# Designing a minibinder against a Bacteroidaceae DUF3168 protein

A binder that covers an exposed β-sheet must satisfy two kinds of chemistry at once. At this site on a DUF3168 domain-containing protein from Bacteroidaceae, aromatic and aliphatic side chains lie beside acidic ones, so burying the nonpolar surface also means accommodating nearby charges. All structures and binding effects described here are inferred by computation and have not been measured.

The target sequence is: MNSTLKVFQFIKETLLGNEAISNKVAQHVFPISVLREVPLPYIIYNPSYTGKDDSKDGIFERSVTIDFYAFSDNMDGAIELISEIEKAFSNIEGTEYFPVSDSETESWSFSEEDKVYGGIITINLKTD

The starting design, a minibinder of 87 residues, is: EPRFDRLLYRLLSQAKSPAQLKRRYRFFRHLFAARLYRRARREAEDDDDDDDDDDEDEEKKLRKKLNKFDKVADKIFKRALKKLLRQ

In silico complex, binder last:
Amino acid sequence: MNSTLKVFQFIKETLLGNEAISNKVAQHVFPISVLREVPLPYIIYNPSYTGKDDSKDGIFERSVTIDFYAFSDNMDGAIELISEIEKAFSNIEGTEYFPVSDSETESWSFSEEDKVYGGIITINLKTD
Amino acid sequence: EPRFDRLLYRLLSQAKSPAQLKRRYRFFRHLFAARLYRRARREAEDDDDDDDDDDEDEEKKLRKKLNKFDKVADKIFKRALKKLLRQ
Repeated sequence: MNSTLKVFQFIKETLLGNEAISNKVAQHVFPISVLREVPLPYIIYNPSYTGKDDSKDGIFERSVTIDFYAFSDNMDGAIELISEIEKAFSNIEGTEYFPVSDSETESWSFSEEDKVYGGIITINLKTD
Repeated sequence: EPRFDRLLYRLLSQAKSPAQLKRRYRFFRHLFAARLYRRARREAEDDDDDDDDDDEDEEKKLRKKLNKFDKVADKIFKRALKKLLRQ
């Protein structure tokens, strides 16, 4: 299994295995995009790799940057999802991934008429 | 009304890197899609079922709206990226 497929699987399992998250979104976690109607709330994730090093010691370390997009029908719901995502990916001991302490968050509300509220968290991990 | 066009350009013009520009573009597109789906849901709930061909056609209508958004948004993205790279 290549590294890209492994990271998508890791993210999905981490999100759905977290009760605080799965109690809110059920199974509604999607890679990259959603092209159909999905009830709020839900999460979209988009990982990307950055190759780090051709170490002469044979150690290869890669950086993984994951963008999470959380959507809810209320602002508190979006903020709570972003917070729970940050917590979930800070507690990943025993996996092949290691958190880096430079995550970024952005929160935006959009259109009270449509009651769609969203936020972004970007989480950086390292892997071997 | 093109309130999204103005908001999108403002959001993208504030980006400090190509990576942040991409993240904000993707975020805004997802937000726009979520809005379209909720509007389509409300309209479907208000109809009296006098339209026989609406399930598949409704998704095609949403897809068309997203494609139109993508064309406009792509121009705005390219403009913001060009400005960012000229600094």

The binder lays its second helix across the sheet, with a few additional contacts from its first helix. Target residues are always labelled as such below, and all others belong to the binder. Each variant is made from the current lead, initially the starting design, and is compared with it.

Variant 1. A34T/Y37A ranks lower and is set aside. In the current lead, A34 rests against target V116, while Y37 lies on target R36 and E37 and hydrogen-bonds to the backbone of the former. The model cannot place the variant reliably, so its contacts are unknown. A hydroxyl beside valine or the loss of the tyrosine ring could be responsible.

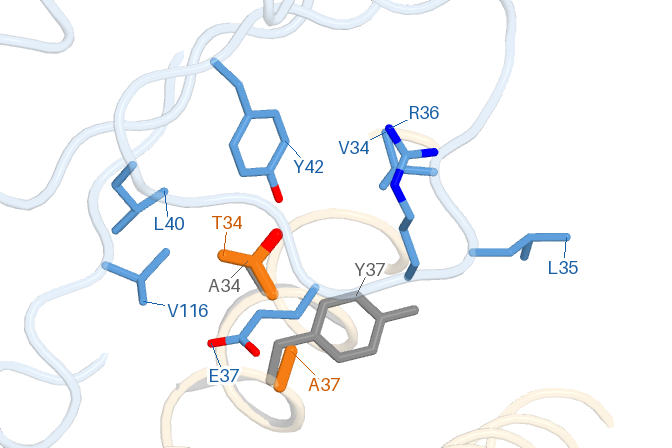
A34T/Y37A is superimposed on the earlier pose near target R36, E37 and V116, with old side chains gray, new ones orange and target residues blue. Throughout, dashed lines are the polar contacts of just the one model drawn; the discussion ignores those that don't recur across predictions.

Variant 2. R24D leaves the ranking about level, and the current lead stands. On the second helix, R24 forms a salt bridge with target E106 and leans on target W108. Aspartate gives up both and only grazes target I120. Since even a charge reversal is tolerated, this ion pair appears to contribute little.

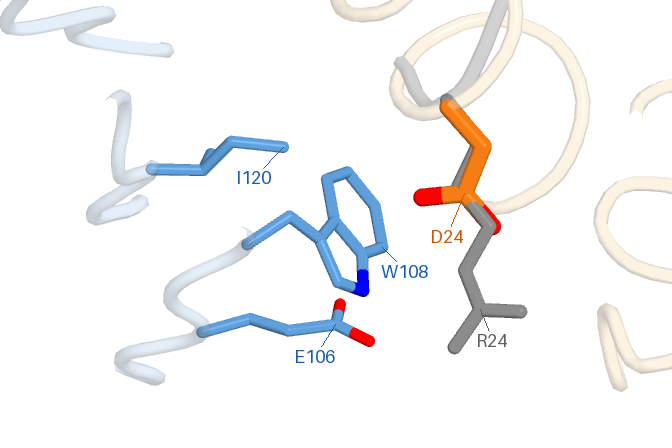
R24D is shown with target E106, W108 and I120.

Variant 3. A34I/D48G is more likely to bind, by the model, and becomes the current lead. Alanine reaches only target V116, whereas isoleucine also meets target L40, Y42 and F71. Position 48 lies in a loop and has no lasting target contact in either form. Fuller packing of this hydrophobic patch is the likelier explanation, although the two changes are not separated.

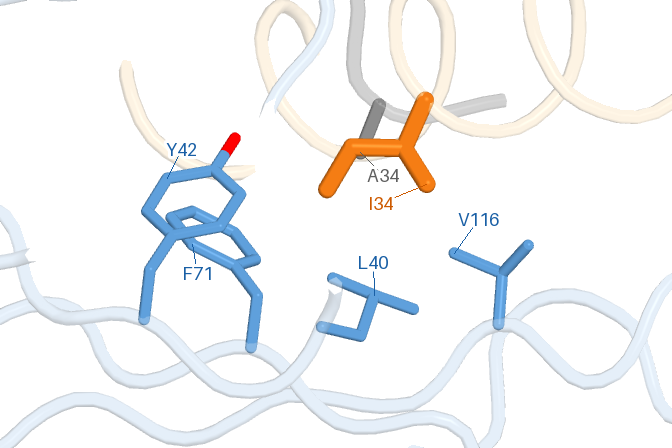
A34I is shown with target L40, Y42, F71 and V116.

Variant 4. F4Y/F27R ranks far lower and is dropped. F4, on the first helix, touches target F110. F27 sits at the center of the site among target Y69, F71, W108, G118, G119 and I120, where the glycines leave room for a large side chain. No dependable pose emerges for the variant. Putting a charge in this nonpolar hollow is probably costlier than adding a hydroxyl at position 4.

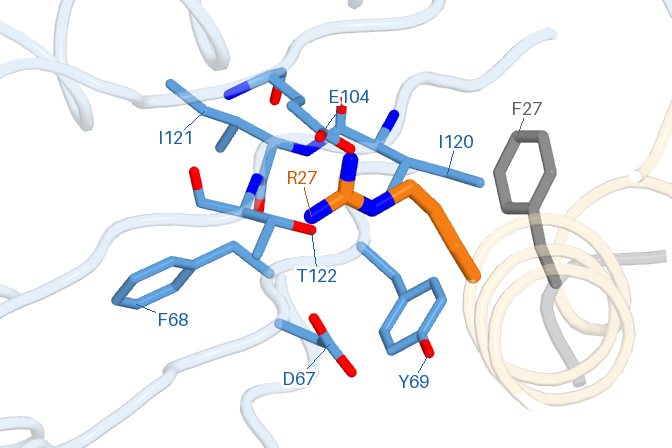
F27R is superimposed on the earlier pose near target D67, Y69, E104, I120 and T122.

Variant 5. With F32M/R42P the model finds binding less likely, so neither change is kept. Both sit on the second helix, where F32 contacts target F110 and R42 pairs with target D114. Neither replacement keeps a stable contact, and I34 loses touch with target L40. Proline lacks a backbone NH and may also disturb the helix.

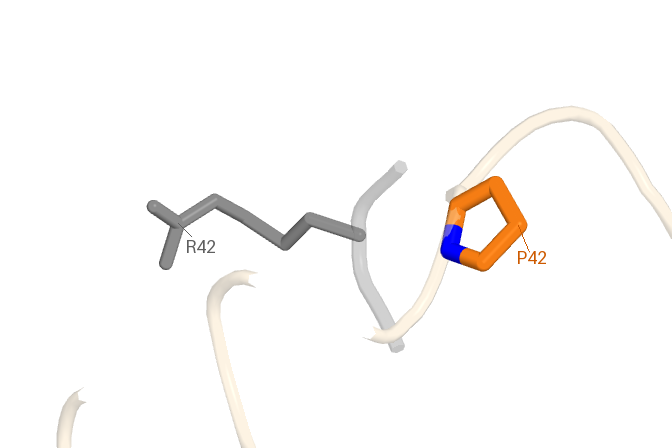
R42P is shown with the old binder superimposed on the new pose and no target residue near enough to draw.

Variant 6. R35V ranks higher and is carried forward. Arginine at this second-helix position lies against target F110 and forms a salt bridge with target D114. Valine still touches that aspartate and now reaches target V116, while several first-helix contacts shift or disappear. This single change suggests that a compact nonpolar group suits the spot better than a long charged one, even at the price of an ion pair.

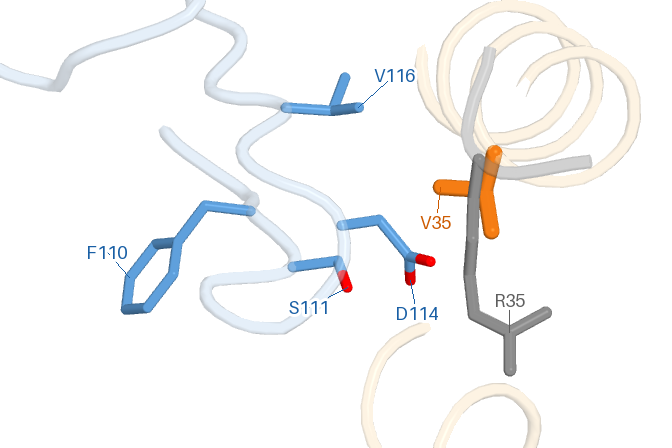
R35V is shown with target F110, S111, D114 and V116.

Variant 7. F27L/L31E ranks far lower and is discarded. Leucine at 27 retains most of the central contacts. One helical turn along, L31 touches target F71, S109 and V116; glutamate instead lies among target F71, F110 and V116, with a hydrogen bond to the backbone of target G118. One such bond is unlikely to repay the cost of removing a carboxylate from water, making L31E the stronger suspect.

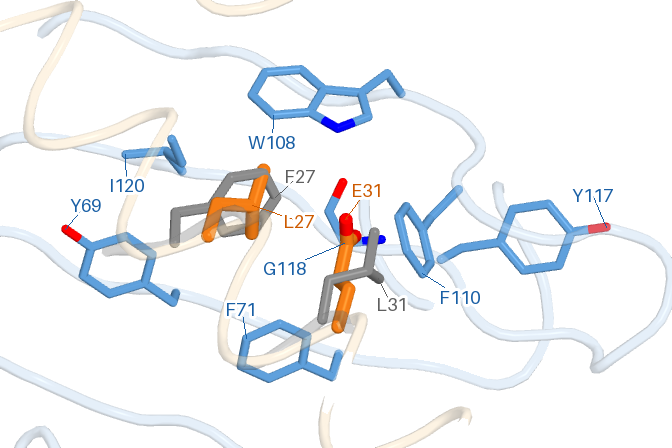
F27L/L31E is shown with target Y69, F71, W108, F110, G118 and I120.

Variant 8. L11M/L31A raises the modelled likelihood of binding and becomes the current lead. L11, on the first helix, only brushes target S107 and W108, but methionine settles against the tryptophan. A31 keeps target F71, exchanges target S109 and V116 for F110, and is accompanied by the return of F4 and L7 to that same phenylalanine. The first helix may be better seated, though neither change can be credited alone.

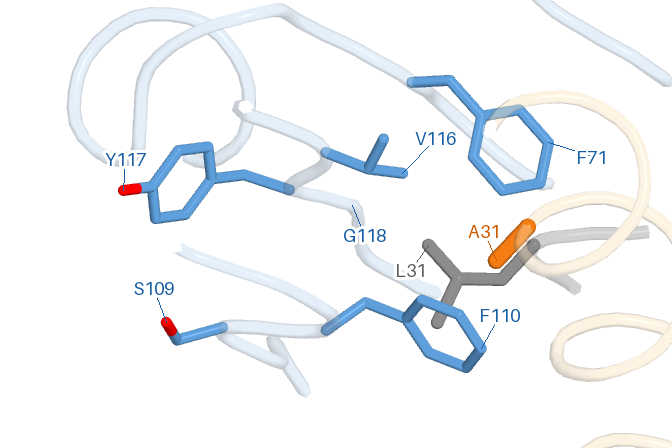
L31A is shown with target F71, S109, F110 and V116.

Variant 9. Y37E makes little difference to the rank and is not adopted. Tyrosine lies across a target loop at R36 and E37, and the new glutamate touches only target E37. Tolerance of a like charge suggests a solvent-exposed position where the aromatic ring is dispensable.

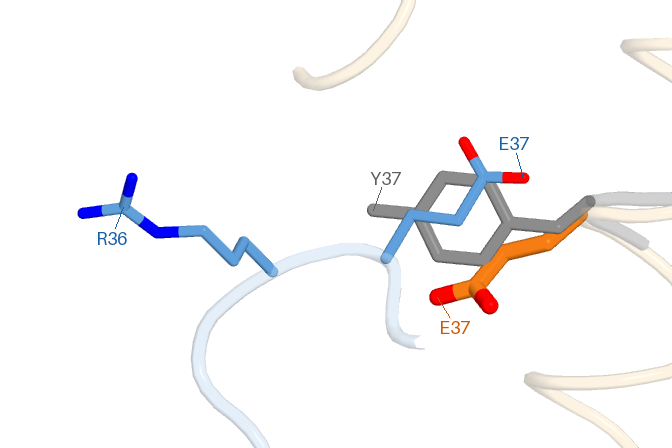
Y37E is shown with target R36 and E37.

Variant 10. R26K/A31N ranks about the same, leaving the current lead in place. On the second helix, R26 touches target I32 and Y69; lysine keeps the tyrosine and hydrogen-bonds to the isoleucine's backbone. N31 adds target V116 to alanine's contacts with target F71 and F110. Position 31 thus seems to accept a neutral polar group, consistent with charge being the difficulty in variant 7.

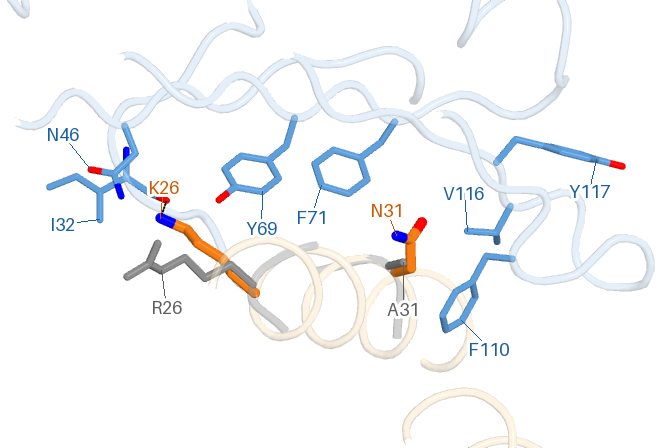
R26K/A31N is shown with target I32, Y69, F71, F110 and V116.

Variant 11. R3E/H30N is about as likely to bind, by the model, and is not retained. Near the start of the first helix, R3 forms a salt bridge with target E113, which glutamate turns into an encounter of like charges. Water may screen the repulsion. On the second helix, asparagine preserves histidine's contacts with target I44 and F71.

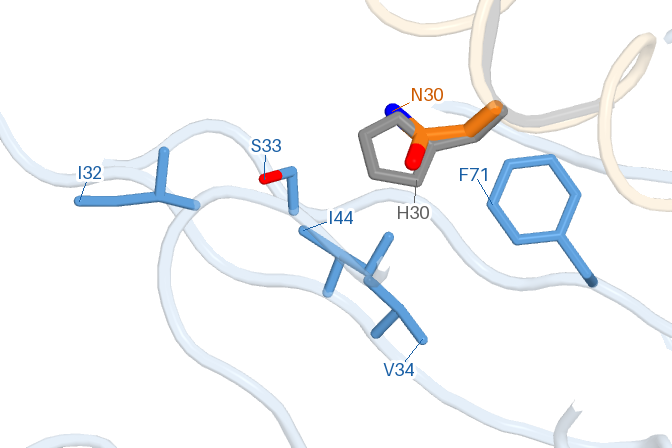
H30N is shown with target S33, I44 and F71.

Variant 12. For R24M/F27Q the rank falls steeply, and the pair is rejected. The changes remove the arginine paired with target E106 and the ring filling the central hollow, and the variant's position on the target becomes uncertain. Because position 24 tolerates aspartate in variant 2, the polar amide at 27 is the more probable cause.

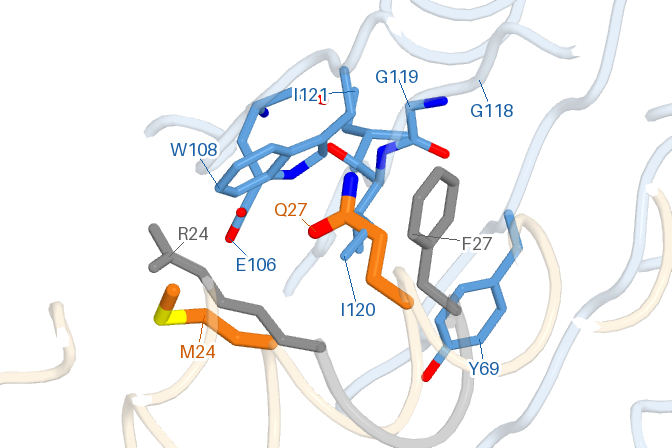
R24M/F27Q is superimposed on the earlier pose near target Y69, E106, W108 and I120.

Variant 13. F27L/A31M ranks level with the current lead, which is kept. Leucine touches the same target residues as phenylalanine, and methionine extends beyond target F71 and F110 to V116 and Y117. Position 27 therefore seems to need hydrophobic bulk more than aromaticity, which further implicates L31E in variant 7. The extra reach at 31 brings no net gain.

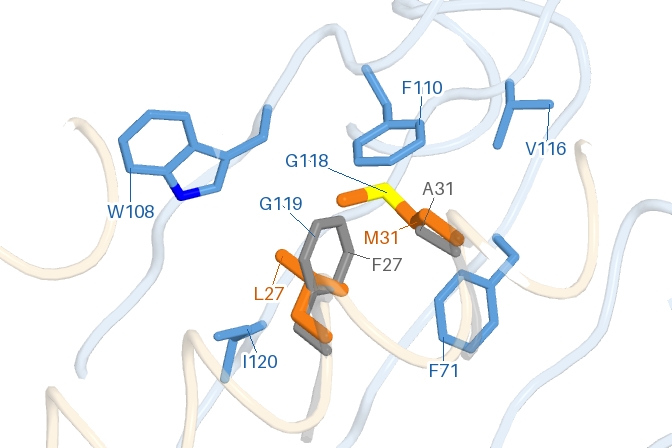
F27L/A31M is shown with target F71, W108, F110, V116 and I120.

Variant 14. The model rates F28L/A31L less likely to bind, and it goes no further. F28, on the second helix, rests on target F110, but leucine fails to hold that contact, and F32 loses it too. L31 keeps alanine's contacts and adds target V116. As methionine is accommodated at 31 in variant 13, weaker packing around target F110 is a plausible cause, though the changes are tested only together.

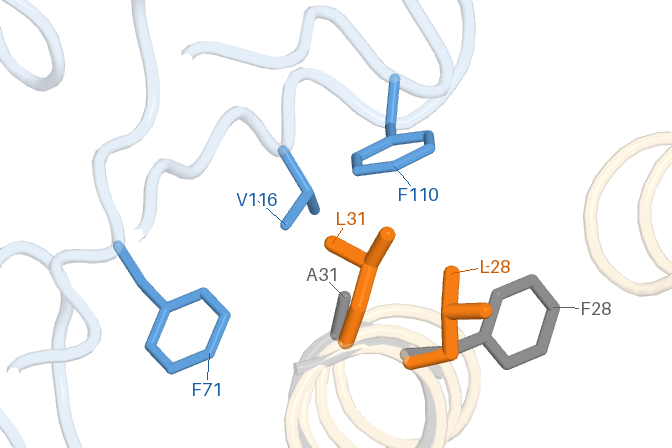
F28L/A31L is shown with target F71, F110 and V116.

Variant 15. R24K/I34V has no clear effect on the rank and is left behind. Lysine keeps the salt bridge to target E106 but releases target W108, which L7 and Q14 now touch. Valine loses target F71 while retaining target L40, Y42 and V116. A slightly smaller branched hydrocarbon appears sufficient for this patch.

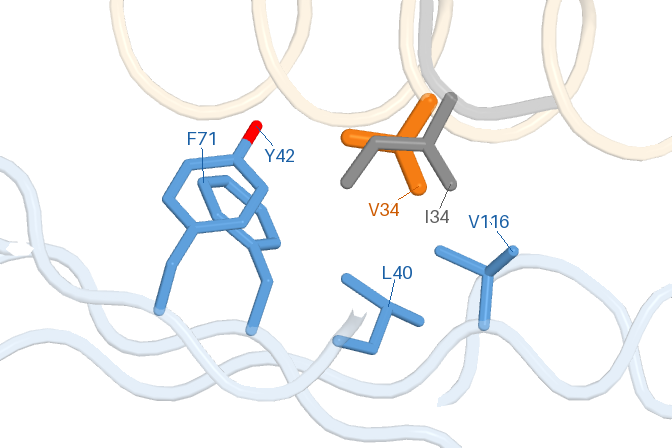
I34V is shown with target L40, Y42, F71 and V116.

Variant 16. R24K/F27L also ranks about the same, so the current lead is unchanged. Lysine again pairs with target E106 and leaves target W108. L27 stays in the central hollow, trading target W108 for F110. Leucine is thus tolerated here alongside two different accompanying changes.

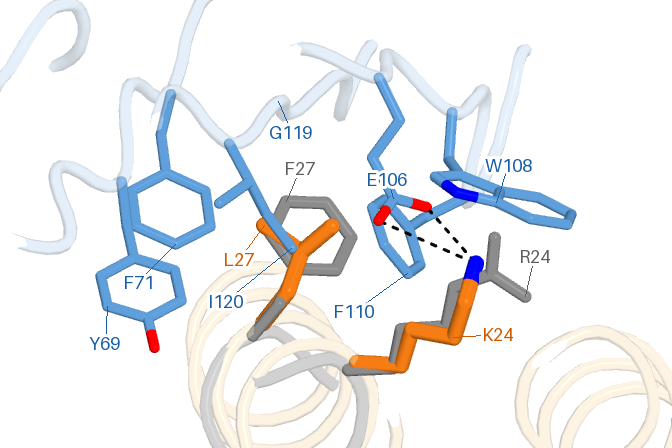
R24K/F27L is shown with target Y69, F71, E106, W108, F110 and I120.

Variant 17. R26I/R29K ranks higher and takes over as the current lead. Isoleucine keeps arginine's contact with target Y69 but loses target I32. One turn along, R29 skims target L35, and lysine makes no persistent contact. Elsewhere, H30 gains target S33. A nonpolar group may suit the tyrosine ring, but the contacts do not clearly explain the gain or assign it to either change.

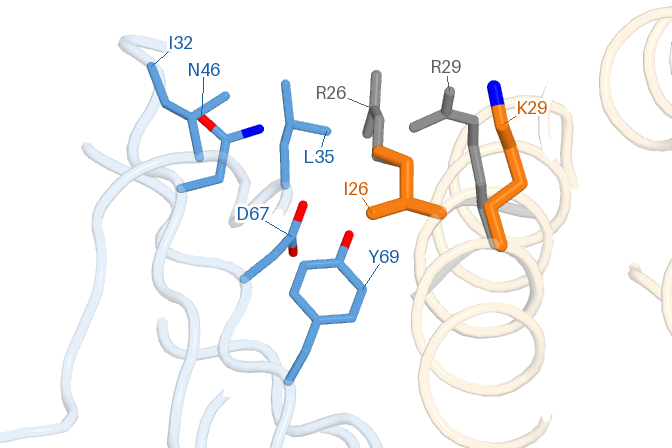
R26I/R29K is shown with target I32, L35, D67 and Y69.

Variant 17 is the best design overall. It carries L11M/R26I/R29K/L31A/A34I/R35V/D48G, ranks far higher than the starting design and has a confidently predicted interface.

Its sequence is: EPRFDRLLYRMLSQAKSPAQLKRRYIFFKHAFAIVLYRRARREAEDDGDDDDDDDEDEEKKLRKKLNKFDKVADKIFKRALKKLLRQ

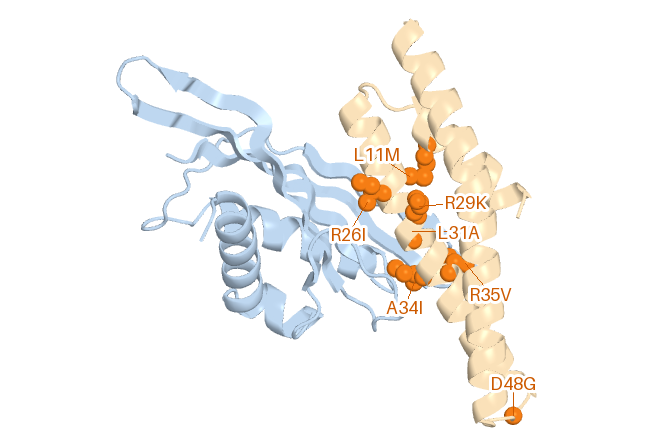
The final complex shows the target in pale blue and the binder in pale orange, with side chains that differ from the start as orange spheres.

For this target, the predictions favor a helix with a continuous nonpolar face. Position 27 takes phenylalanine or leucine in the hollow over target G118 and G119, and position 34 takes isoleucine or valine against target L40, Y42 and V116. Valine is preferred to arginine at 35. Position 31 accepts several uncharged side chains, with alanine in the best design. Phenylalanine at 28 appears worth keeping against target F110, while M11 on target W108 and I26 on target Y69 have support only from paired changes.

Around this face, basic residues complement the target's acids: R23 pairs with target D67 and E104, and R39 and R42 with target D114. These pairs are not tested individually, and positions 3, 24 and 37 all tolerate an acidic replacement. The predictions argue most strongly against a polar or charged group at 27 and a carboxylate at 31, and more tentatively against threonine at 34 or proline at 42, although each of these is seen only alongside a second change.